# Designing a minibinder for a Martelella hemerythrin domain

The target is a hemerythrin domain-containing protein from Martelella, possibly just one domain of it.

Target sequence: MREPILAENLAPYSALSSTHDTINGLCDALEAVADSLPGNVDRQSCRCLSQTLIPLLERAQQREERQVFPTVRLRSAPASAFERLKNEHFEDLCVAEEASEVLARLARDEEVNKEAAGYLLRGLFTMLRRHIAFESQFVSGLKPPQ

The site is a helical surface covering parts of Ser14 to Leu26 and Gln44 to Gln67. All structures and binding effects here are computed predictions and may be mistaken.

The 65-residue starting binder: PSEEDIRRFEELFEEFGERAPPEDKEILEDIYEILRDLYVSGRLEIEDVEVLGRVLFKAMQARHQ

Structure prediction before any mutation:
Amino acid sequence: MREPILAENLAPYSALSSTHDTINGLCDALEAVADSLPGNVDRQSCRCLSQTLIPLLERAQQREERQVFPTVRLRSAPASAFERLKNEHFEDLCVAEEASEVLARLARDEEVNKEAAGYLLRGLFTMLRRHIAFESQFVSGLKPPQ
Amino acid sequence: PSEEDIRRFEELFEEFGERAPPEDKEILEDIYEILRDLYVSGRLEIEDVEVLGRVLFKAMQARHQ
């Protein structure tokens, strides 16, 4: 009996690339808002981010935990790396929740400490970019030939 | 949201799906479900979908340069 093996071996890489594209897009949007502060923000972008940041990030993390991490375990990644990655997922969501609230206030033109808001947004996209760079270390051998 | 707005939402998302790299097509289905649920519930406007689409597409293009 013959099984289709090649496509299944590429699924964790595709899931990782897809989640990283999503996260990078969110980071770019967060950076654009942070760069506009303390000046005028694009209130439309703030509203969009305030509604979409958490659902999109949660779904990306779920895909990583379901489809990427099992393969990384099979390639003998240390158990501490998985604990760190899962802890970062939780921490990133916590910061993202705070950022979503701030973005909602900016979208409504409410009073916020714009310096603190900028620091928070930059902290978030920096955390996210560092997280996806760290994840990339564990699946580089799965990258398909170009 | 009106039937016309739903149709516009579907058209925008189909355009993004046609232009996305093959490895991103699976995640676009997840994103579609999330955005549709938010849009139908009234938490997103059609303009929000357009903004997010441009951001995601730009990130996809940058990765493939």
């Amino acid at each position: 009996m013959r099984e289709p093996i090649l496509a299944e071996n590429l699924a964790p890489y595709s899931a990782l690339s897809s989640t990283h594209d999503t996260i990078n897009g969110l980071c770019d949007a967060l950076e654009a808002v942070a760069d506009s502060l303390p000046g005028n923000v694009d209130r439309q972008s703030c509203r969009c981010l305030s509604q979409t940041l958490i659902p999109l990030l949660e779904r990306a993390q779920q895909r990583e935990e379901r489809q990427v991490f099992p393969t990384v375990r099979l390639r003998s990644a240390p158990a501490s790396a998985f604990e760190r990655l899962k802890n970062e997922h939780f921490e990133d969501l916590c910061v993202a929740e705070e950022a979503s609230e701030v973005l909602a206030r900016l979208a409504r033109d409410e009073e916020v400490n714009k310096e603190a808001a900028g620091y928070l947004l930059r902290g978030l996209f920096t955390m996210l970019r560092r997280h996806i760079a760290f994840e990339s270390q564990f699946v580089s051998g799965l990258k398909p030939p170009q | 949201p009106s039937e016309e707005d739903i149709r516009r939402f579907e058209e925008l998302f189909e355009e993004f799906g046609e232009r996305a790299p093959p490895e991103d097509k699976e995640i676009l289905e997840d994103i579609y479900e999330i955005l549709r649920d938010l849009y139908v519930s009234g938490r997103l406007e059609i303009e929000d979908v357009e903004v997010l689409g441009r951001v995601l597409f730009k990130a996809m293009q940058a990765r493939h340069q």

Each candidate carries mutations to the current lead, the best design so far, and is compared with it. Mutations are always in the binder.

## Leucine in place of Glu26, glutamate in place of Asp30

The starting binder has no reliable pose, so these helix 2 residues have no known partners. Does changing them matter?

The pair is predicted to be harmless but no help. The pose remains uncertain, and the starting design stays.

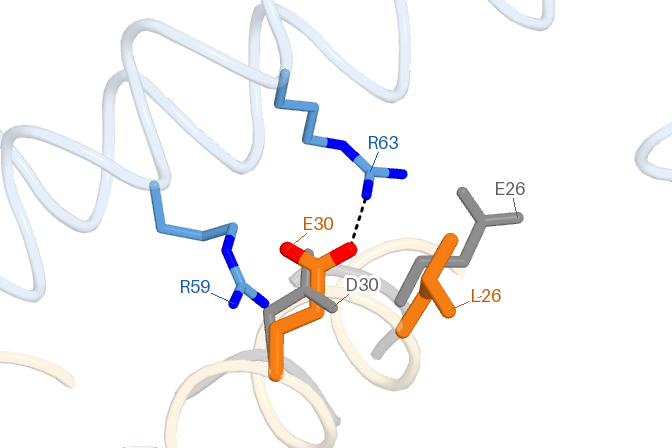
Leu26 and Glu30 with target Arg59 and Arg63, with old side chains gray, new ones orange and target residues blue. Only one of the repeated predictions is pictured each time, with dashes for its possible hydrogen bonds; the discussion ignores those that don't recur across predictions.

## Valine in place of Ile27, serine in place of Glu47

With the pose still unsettled, what do smaller side chains in helices 2 and 3 do?

Predicted affinity is higher, and both mutations are kept. Val27 rests against target Ser18 and Arg63, while Ser47 hydrogen-bonds to target Gln44. Reduced bulk may let the helices settle, though neither mutation can be credited alone.

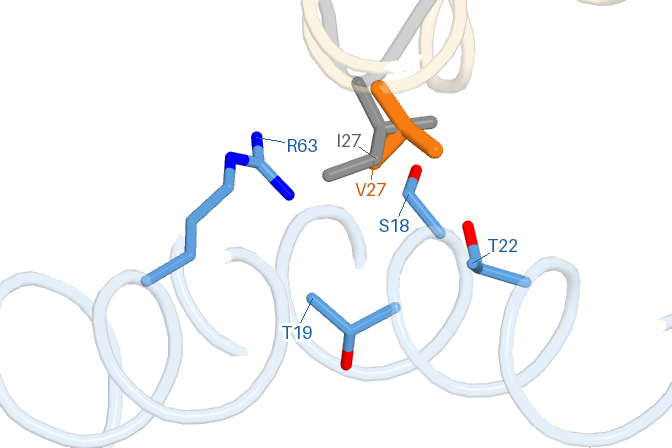
Valine in place of Ile27, with target Ser18, Thr19, Thr22 and Arg63.

## Aspartate in place of Val27, lysine in place of Arg43

Val27 touches target Ser18 and Arg63, and the loop residue Arg43 lies against target Gln51. How does this pair fare?

It scores level with the current lead, which stays. Asp27 adds salt bridges to target Arg59 and Arg63 and a hydrogen bond to Thr22. However, Lys43 only grazes target Gln51, and binder Asp24, Glu33 and Ile34 lose contacts, so gains and losses may cancel.

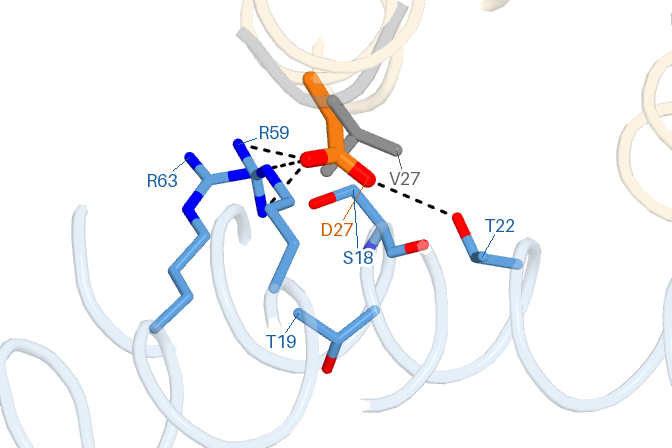
Aspartate in place of Val27, with target Ser18, Thr22, Arg59 and Arg63.

## Leucine in place of Tyr39

Tyr39, in helix 2, makes no lasting contact with the target. Can it affect binding?

This candidate is a far better predicted binder and becomes the current lead. Leu39 does not engage the target either, but binder Leu44 now meets target Arg47, and an unfavorable approach of binder Asp24 to target Asp21 disappears. Some packing is also lost. These shifts hardly explain so large a gain, which may arise within the binder's own fold.

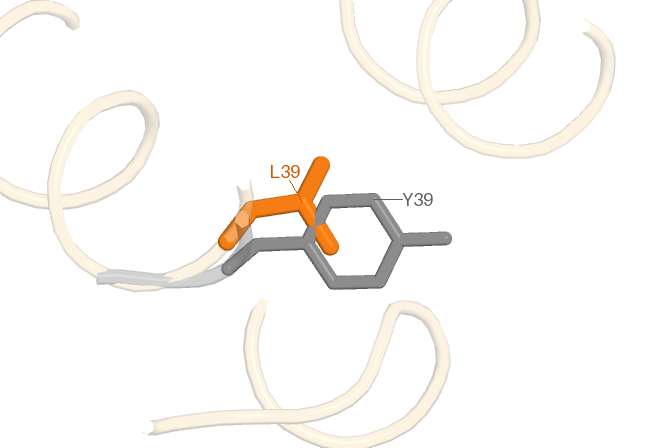
Leucine in place of Tyr39, with no target residue close enough to draw.

## Aspartate in place of Val27, glutamate in place of Ser47

Val27 now leans on target Ser18, and Ser47 brushes target Gln44. What happens when both become acidic?

Predicted affinity is much lower, and no reliable pose remains. Asp27 was tolerated earlier, which casts suspicion on Glu47, although the other residues differed then.

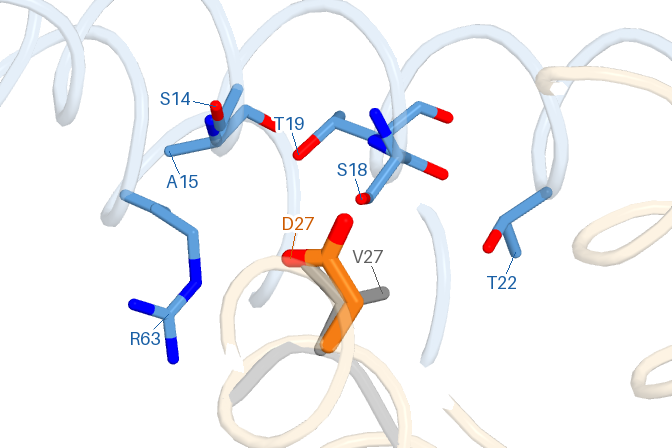
Aspartate in place of Val27, overlaid on the earlier pose, with target Ser18, Thr19 and Arg63.

## Aspartate in place of Glu23, isoleucine in place of Arg63

Glu23 touches target Ser14 and bonds through the backbone to Ser18. Binder Arg63, in helix 3, lies against target Ser17, hydrogen-bonds to Ser18 and forms a salt bridge with Asp21. What follows from replacing both?

The candidate scores far below the current lead. Asp23 keeps its predecessor's contacts and adds a hydrogen bond to target Ser14, whereas Ile63 merely touches target Asp21. Losing arginine's charge and hydrogen bonding is the likelier cause, though it is not tested alone.

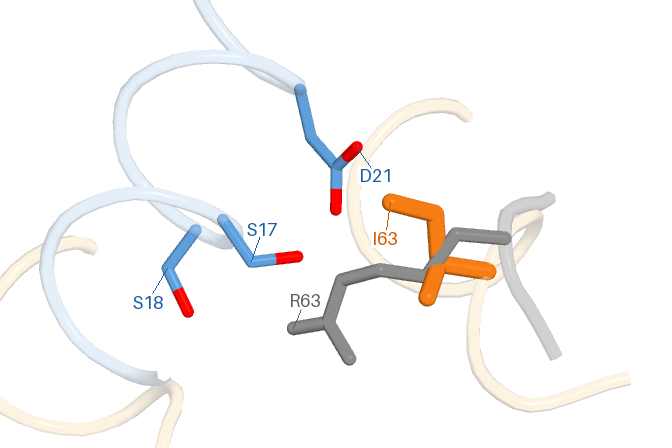
Isoleucine in place of binder Arg63, with target Ser17, Ser18 and Asp21.

## Phenylalanine in place of Val51

Val51, in helix 3, scarcely reaches target Gln44. What does an aromatic ring do here?

The mutation is predicted to be helpful and is carried forward. Phe51 packs against target Gln44, and binder Val27 picks up target Thr19. The ring probably covers surface that valine is too short to reach.

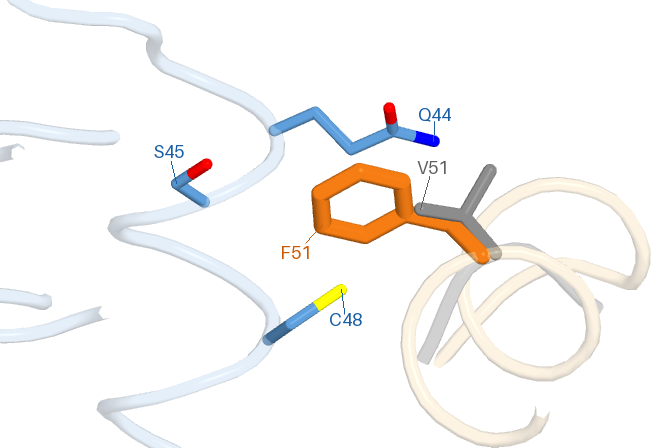
Phenylalanine in place of Val51, with target Gln44, Ser45 and Cys48.

## Tyrosine in place of Ile34

Ile34, in helix 2, nestles against target Pro55, Leu56 and Arg59. How does a ring fare at this position?

The result is a much poorer predicted binder, with no dependable pose. This largely nonpolar patch probably lacks room for tyrosine and its hydroxyl.

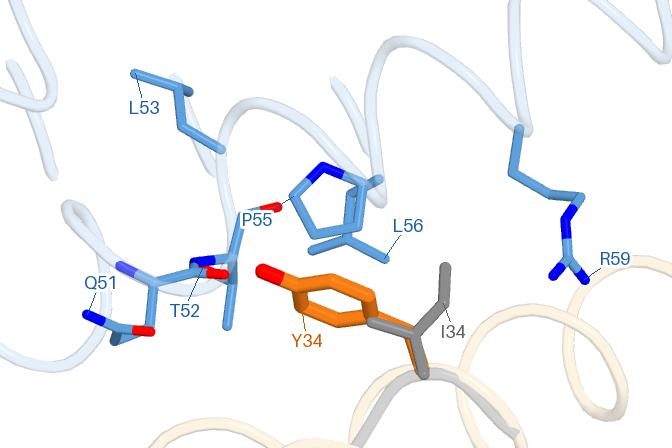
Tyrosine in place of Ile34, overlaid on the earlier pose, with target Pro55, Leu56 and Arg59.

## Asparagine in place of Asp48

Asp48, in helix 3, hydrogen-bonds to target Gln44, forms a salt bridge with Arg47 and touches Cys48. Does its charge matter?

Removing it is predicted to be harmful. Asn48 retains only the contact with target Cys48, and binder Phe51 leaves target Gln44. Since the side chains are similar in shape, the lost charge is the likely reason.

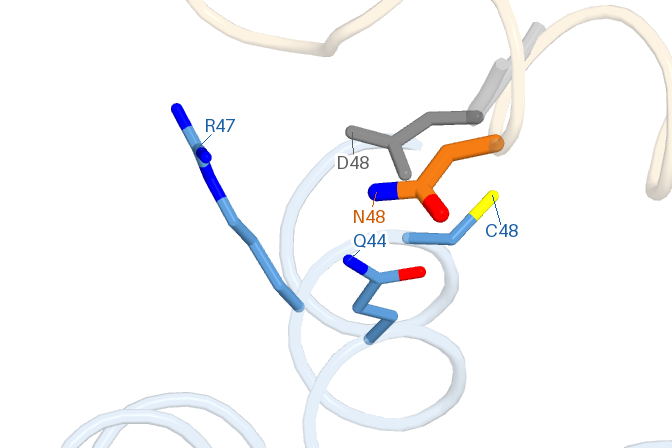
Asparagine in place of Asp48, with target Gln44, Arg47 and Cys48.

## Leucine in place of Asp24

Asp24, in helix 2, hydrogen-bonds to target Ser18. What is the effect of a nonpolar side chain?

Predicted affinity is lower. Leu24 touches the serine but cannot hydrogen-bond through its side chain, and packing elsewhere is reshuffled. This spot appears to prefer a polar partner.

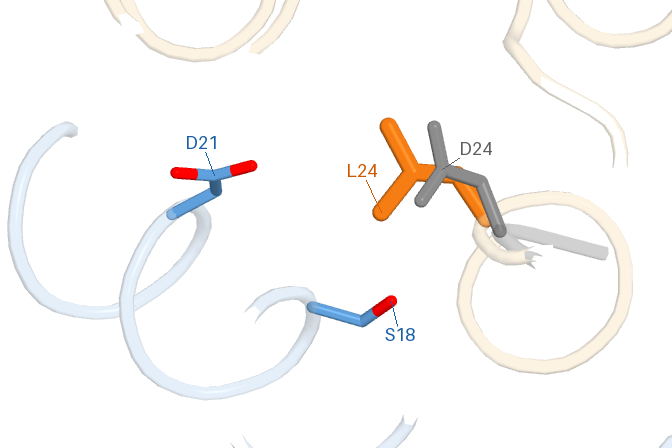
Leucine in place of Asp24, with target Ser18 and Asp21.

## Phenylalanine in place of Leu56

Binder Leu56, in helix 3, sits against target Gly25 and Leu26. What does extra bulk bring?

The candidate scores below the current lead. Phe56 also reaches target Thr22 and Leu56, but binder Leu44 and Leu52 lose their hold on target Arg47 and Thr52. The ring may shift the helix at its neighbors' expense.

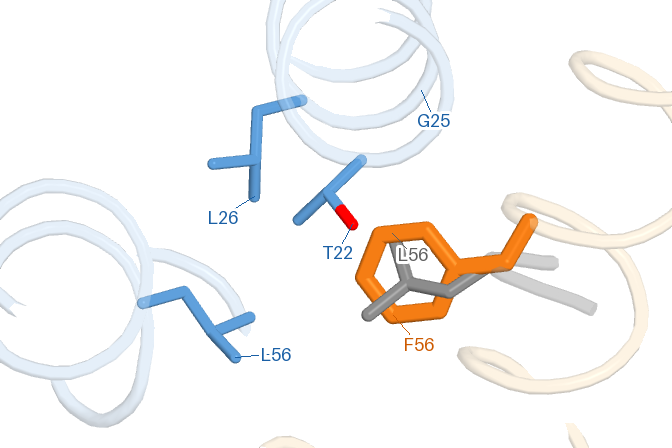
Phenylalanine in place of binder Leu56, with target Thr22, Gly25, Leu26 and Leu56.

## Isoleucine in place of Val27

Val27 lies against target Ser18 and Thr19. Does one more carbon make a difference?

This is a poorer predicted binder. Ile27 has the same partners, but binder Ile34 loses target Arg59, suggesting that the longer side chain nudges helix 2 outward.

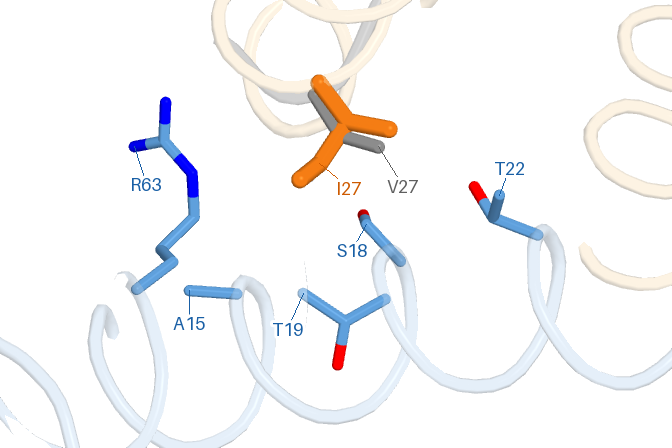
Isoleucine in place of Val27, with target Ser18, Thr19 and Thr22.

## Serine in place of Leu56

What if binder Leu56, against target Gly25 and Leu26, becomes small and polar?

The mutation is predicted to be harmful. Ser56 makes no lasting contact, and binder Leu44 and Leu52 again lose packing. Taken with the phenylalanine result, this suggests that a medium nonpolar side chain fits best.

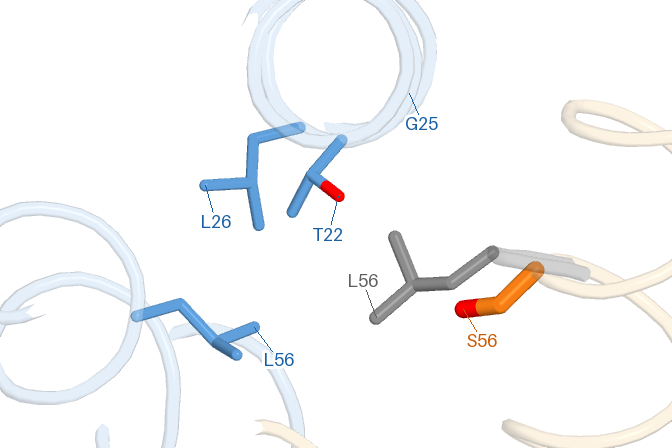
Serine in place of binder Leu56, with target Thr22, Gly25 and Leu26.

## Aspartate in place of Glu33

Glu33, in helix 2, forms a salt bridge with target Arg59. Does its length matter?

Predicted affinity is essentially unchanged, and Glu33 stays. Asp33 makes the same bridge, perhaps because the flexible arginine can reach either acid.

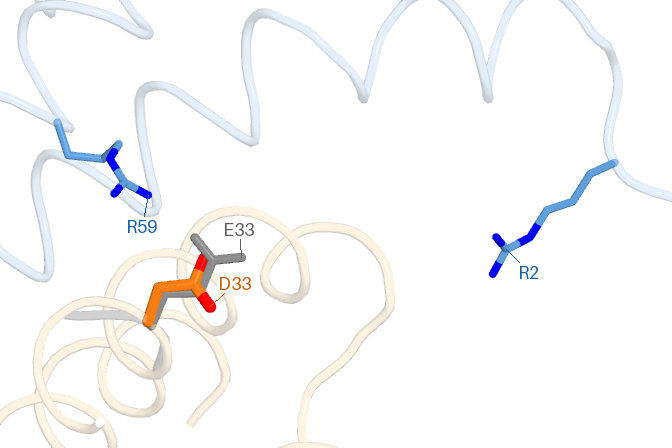
Aspartate in place of Glu33, with target Arg2 and Arg59.

## Glycine in place of Lys25

Lys25, in helix 2, has no regular partner on the target. What does removing its side chain do?

The candidate scores below the current lead. Gly25 makes no contact either, while binder Glu23 loses its backbone bond to target Ser18 and packing shifts elsewhere. Glycine tends to destabilize helices, which may explain this.

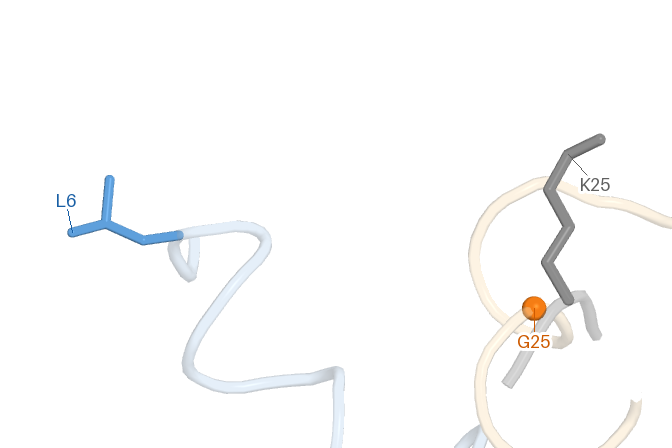
Glycine in place of Lys25, with target Leu6.

## Arginine in place of Lys25, glutamate in place of Asp30

Lys25 lacks a target partner, while Asp30 forms salt bridges with target Arg59 and Arg63. What comes of two charge-preserving mutations?

Together they lower predicted affinity. Arg25 stays unengaged, and Glu30 bridges only to target Arg63, though it still touches Arg59. Aspartate may sit better between the arginines, but Arg25 could share the blame.

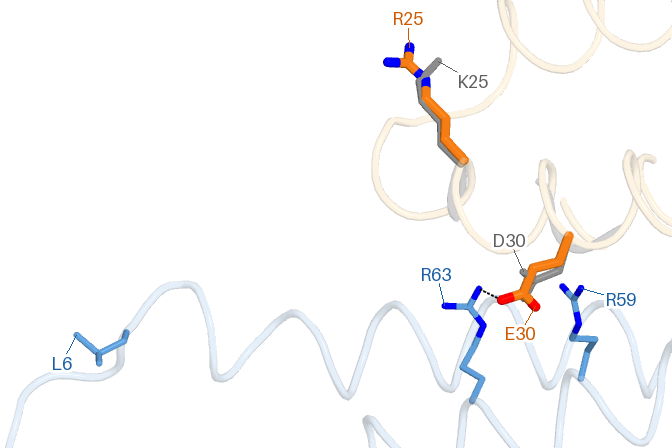
Arg25 and Glu30 in place of Lys25 and Asp30, with target Leu6, Arg59 and Arg63.

## Glutamate in place of Pro21

Pro21, in the loop before helix 2, has no persistent target contact. How does an acid fare here?

The candidate is a better predicted binder and becomes the current lead. Glu21 makes no lasting contact, and binder Val27 loses target Thr19, so the contacts do not explain the gain.

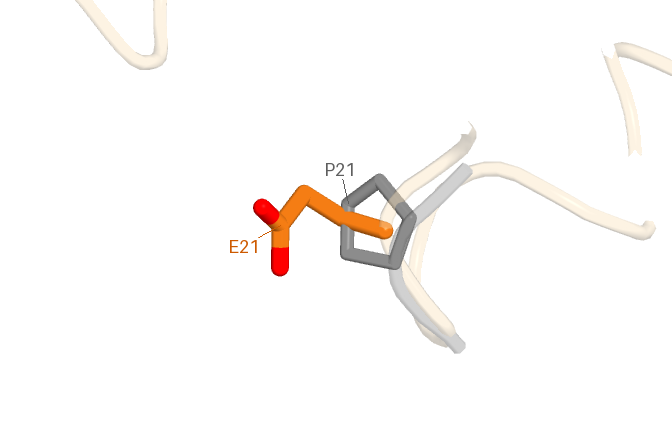
Glutamate in place of Pro21, with no target residue near enough to show.

## What this target wants from a binder

The best design carries Glu21, Val27, Leu39, Ser47 and Phe51. It has a confidently modelled interface and far higher predicted affinity than the start.

Final sequence: PSEEDIRRFEELFEEFGERAEPEDKEVLEDIYEILRDLLVSGRLEISDVEFLGRVLFKAMQARHQ

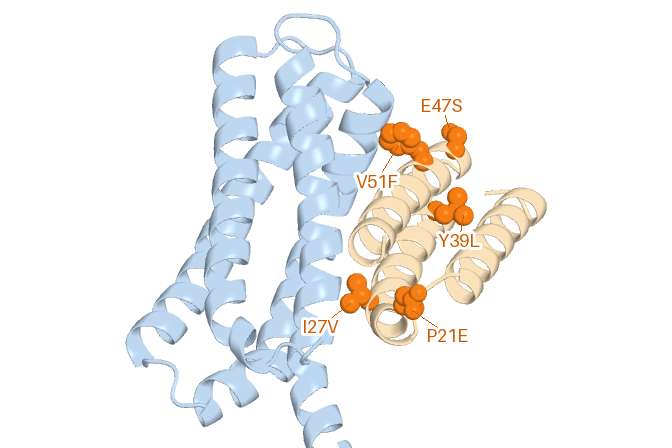
The final complex, with the target pale blue, the binder pale orange and side chains that differ from the start as orange spheres.

The predictions favor complementary charges. Binder Glu26, Asp30 and an acid at 33 face target Arg59 and Arg63, binder Asp48 pairs with target Arg47, and binder Arg63 pairs with target Asp21. Hydrogen bonds from binder Asp24 to target Ser18 and from binder Ser47 to target Gln44 add to these.

They also favor carefully sized nonpolar side chains: a compact valine at binder position 27, isoleucine at 34 against target Pro55 and Leu56, leucine at 56 against target Gly25 and Leu26, and phenylalanine at 51 over target Gln44. Away from direct contact, binder Leu39 and Glu21 are preferred.

In the binder, the predictions argue against rings at 34 or 56, serine at 56, isoleucine at 27, leucine at 24, glycine at 25 and loss of charge at 48. Less certainly, they disfavor glutamate at 47 and giving up the arginine at 63.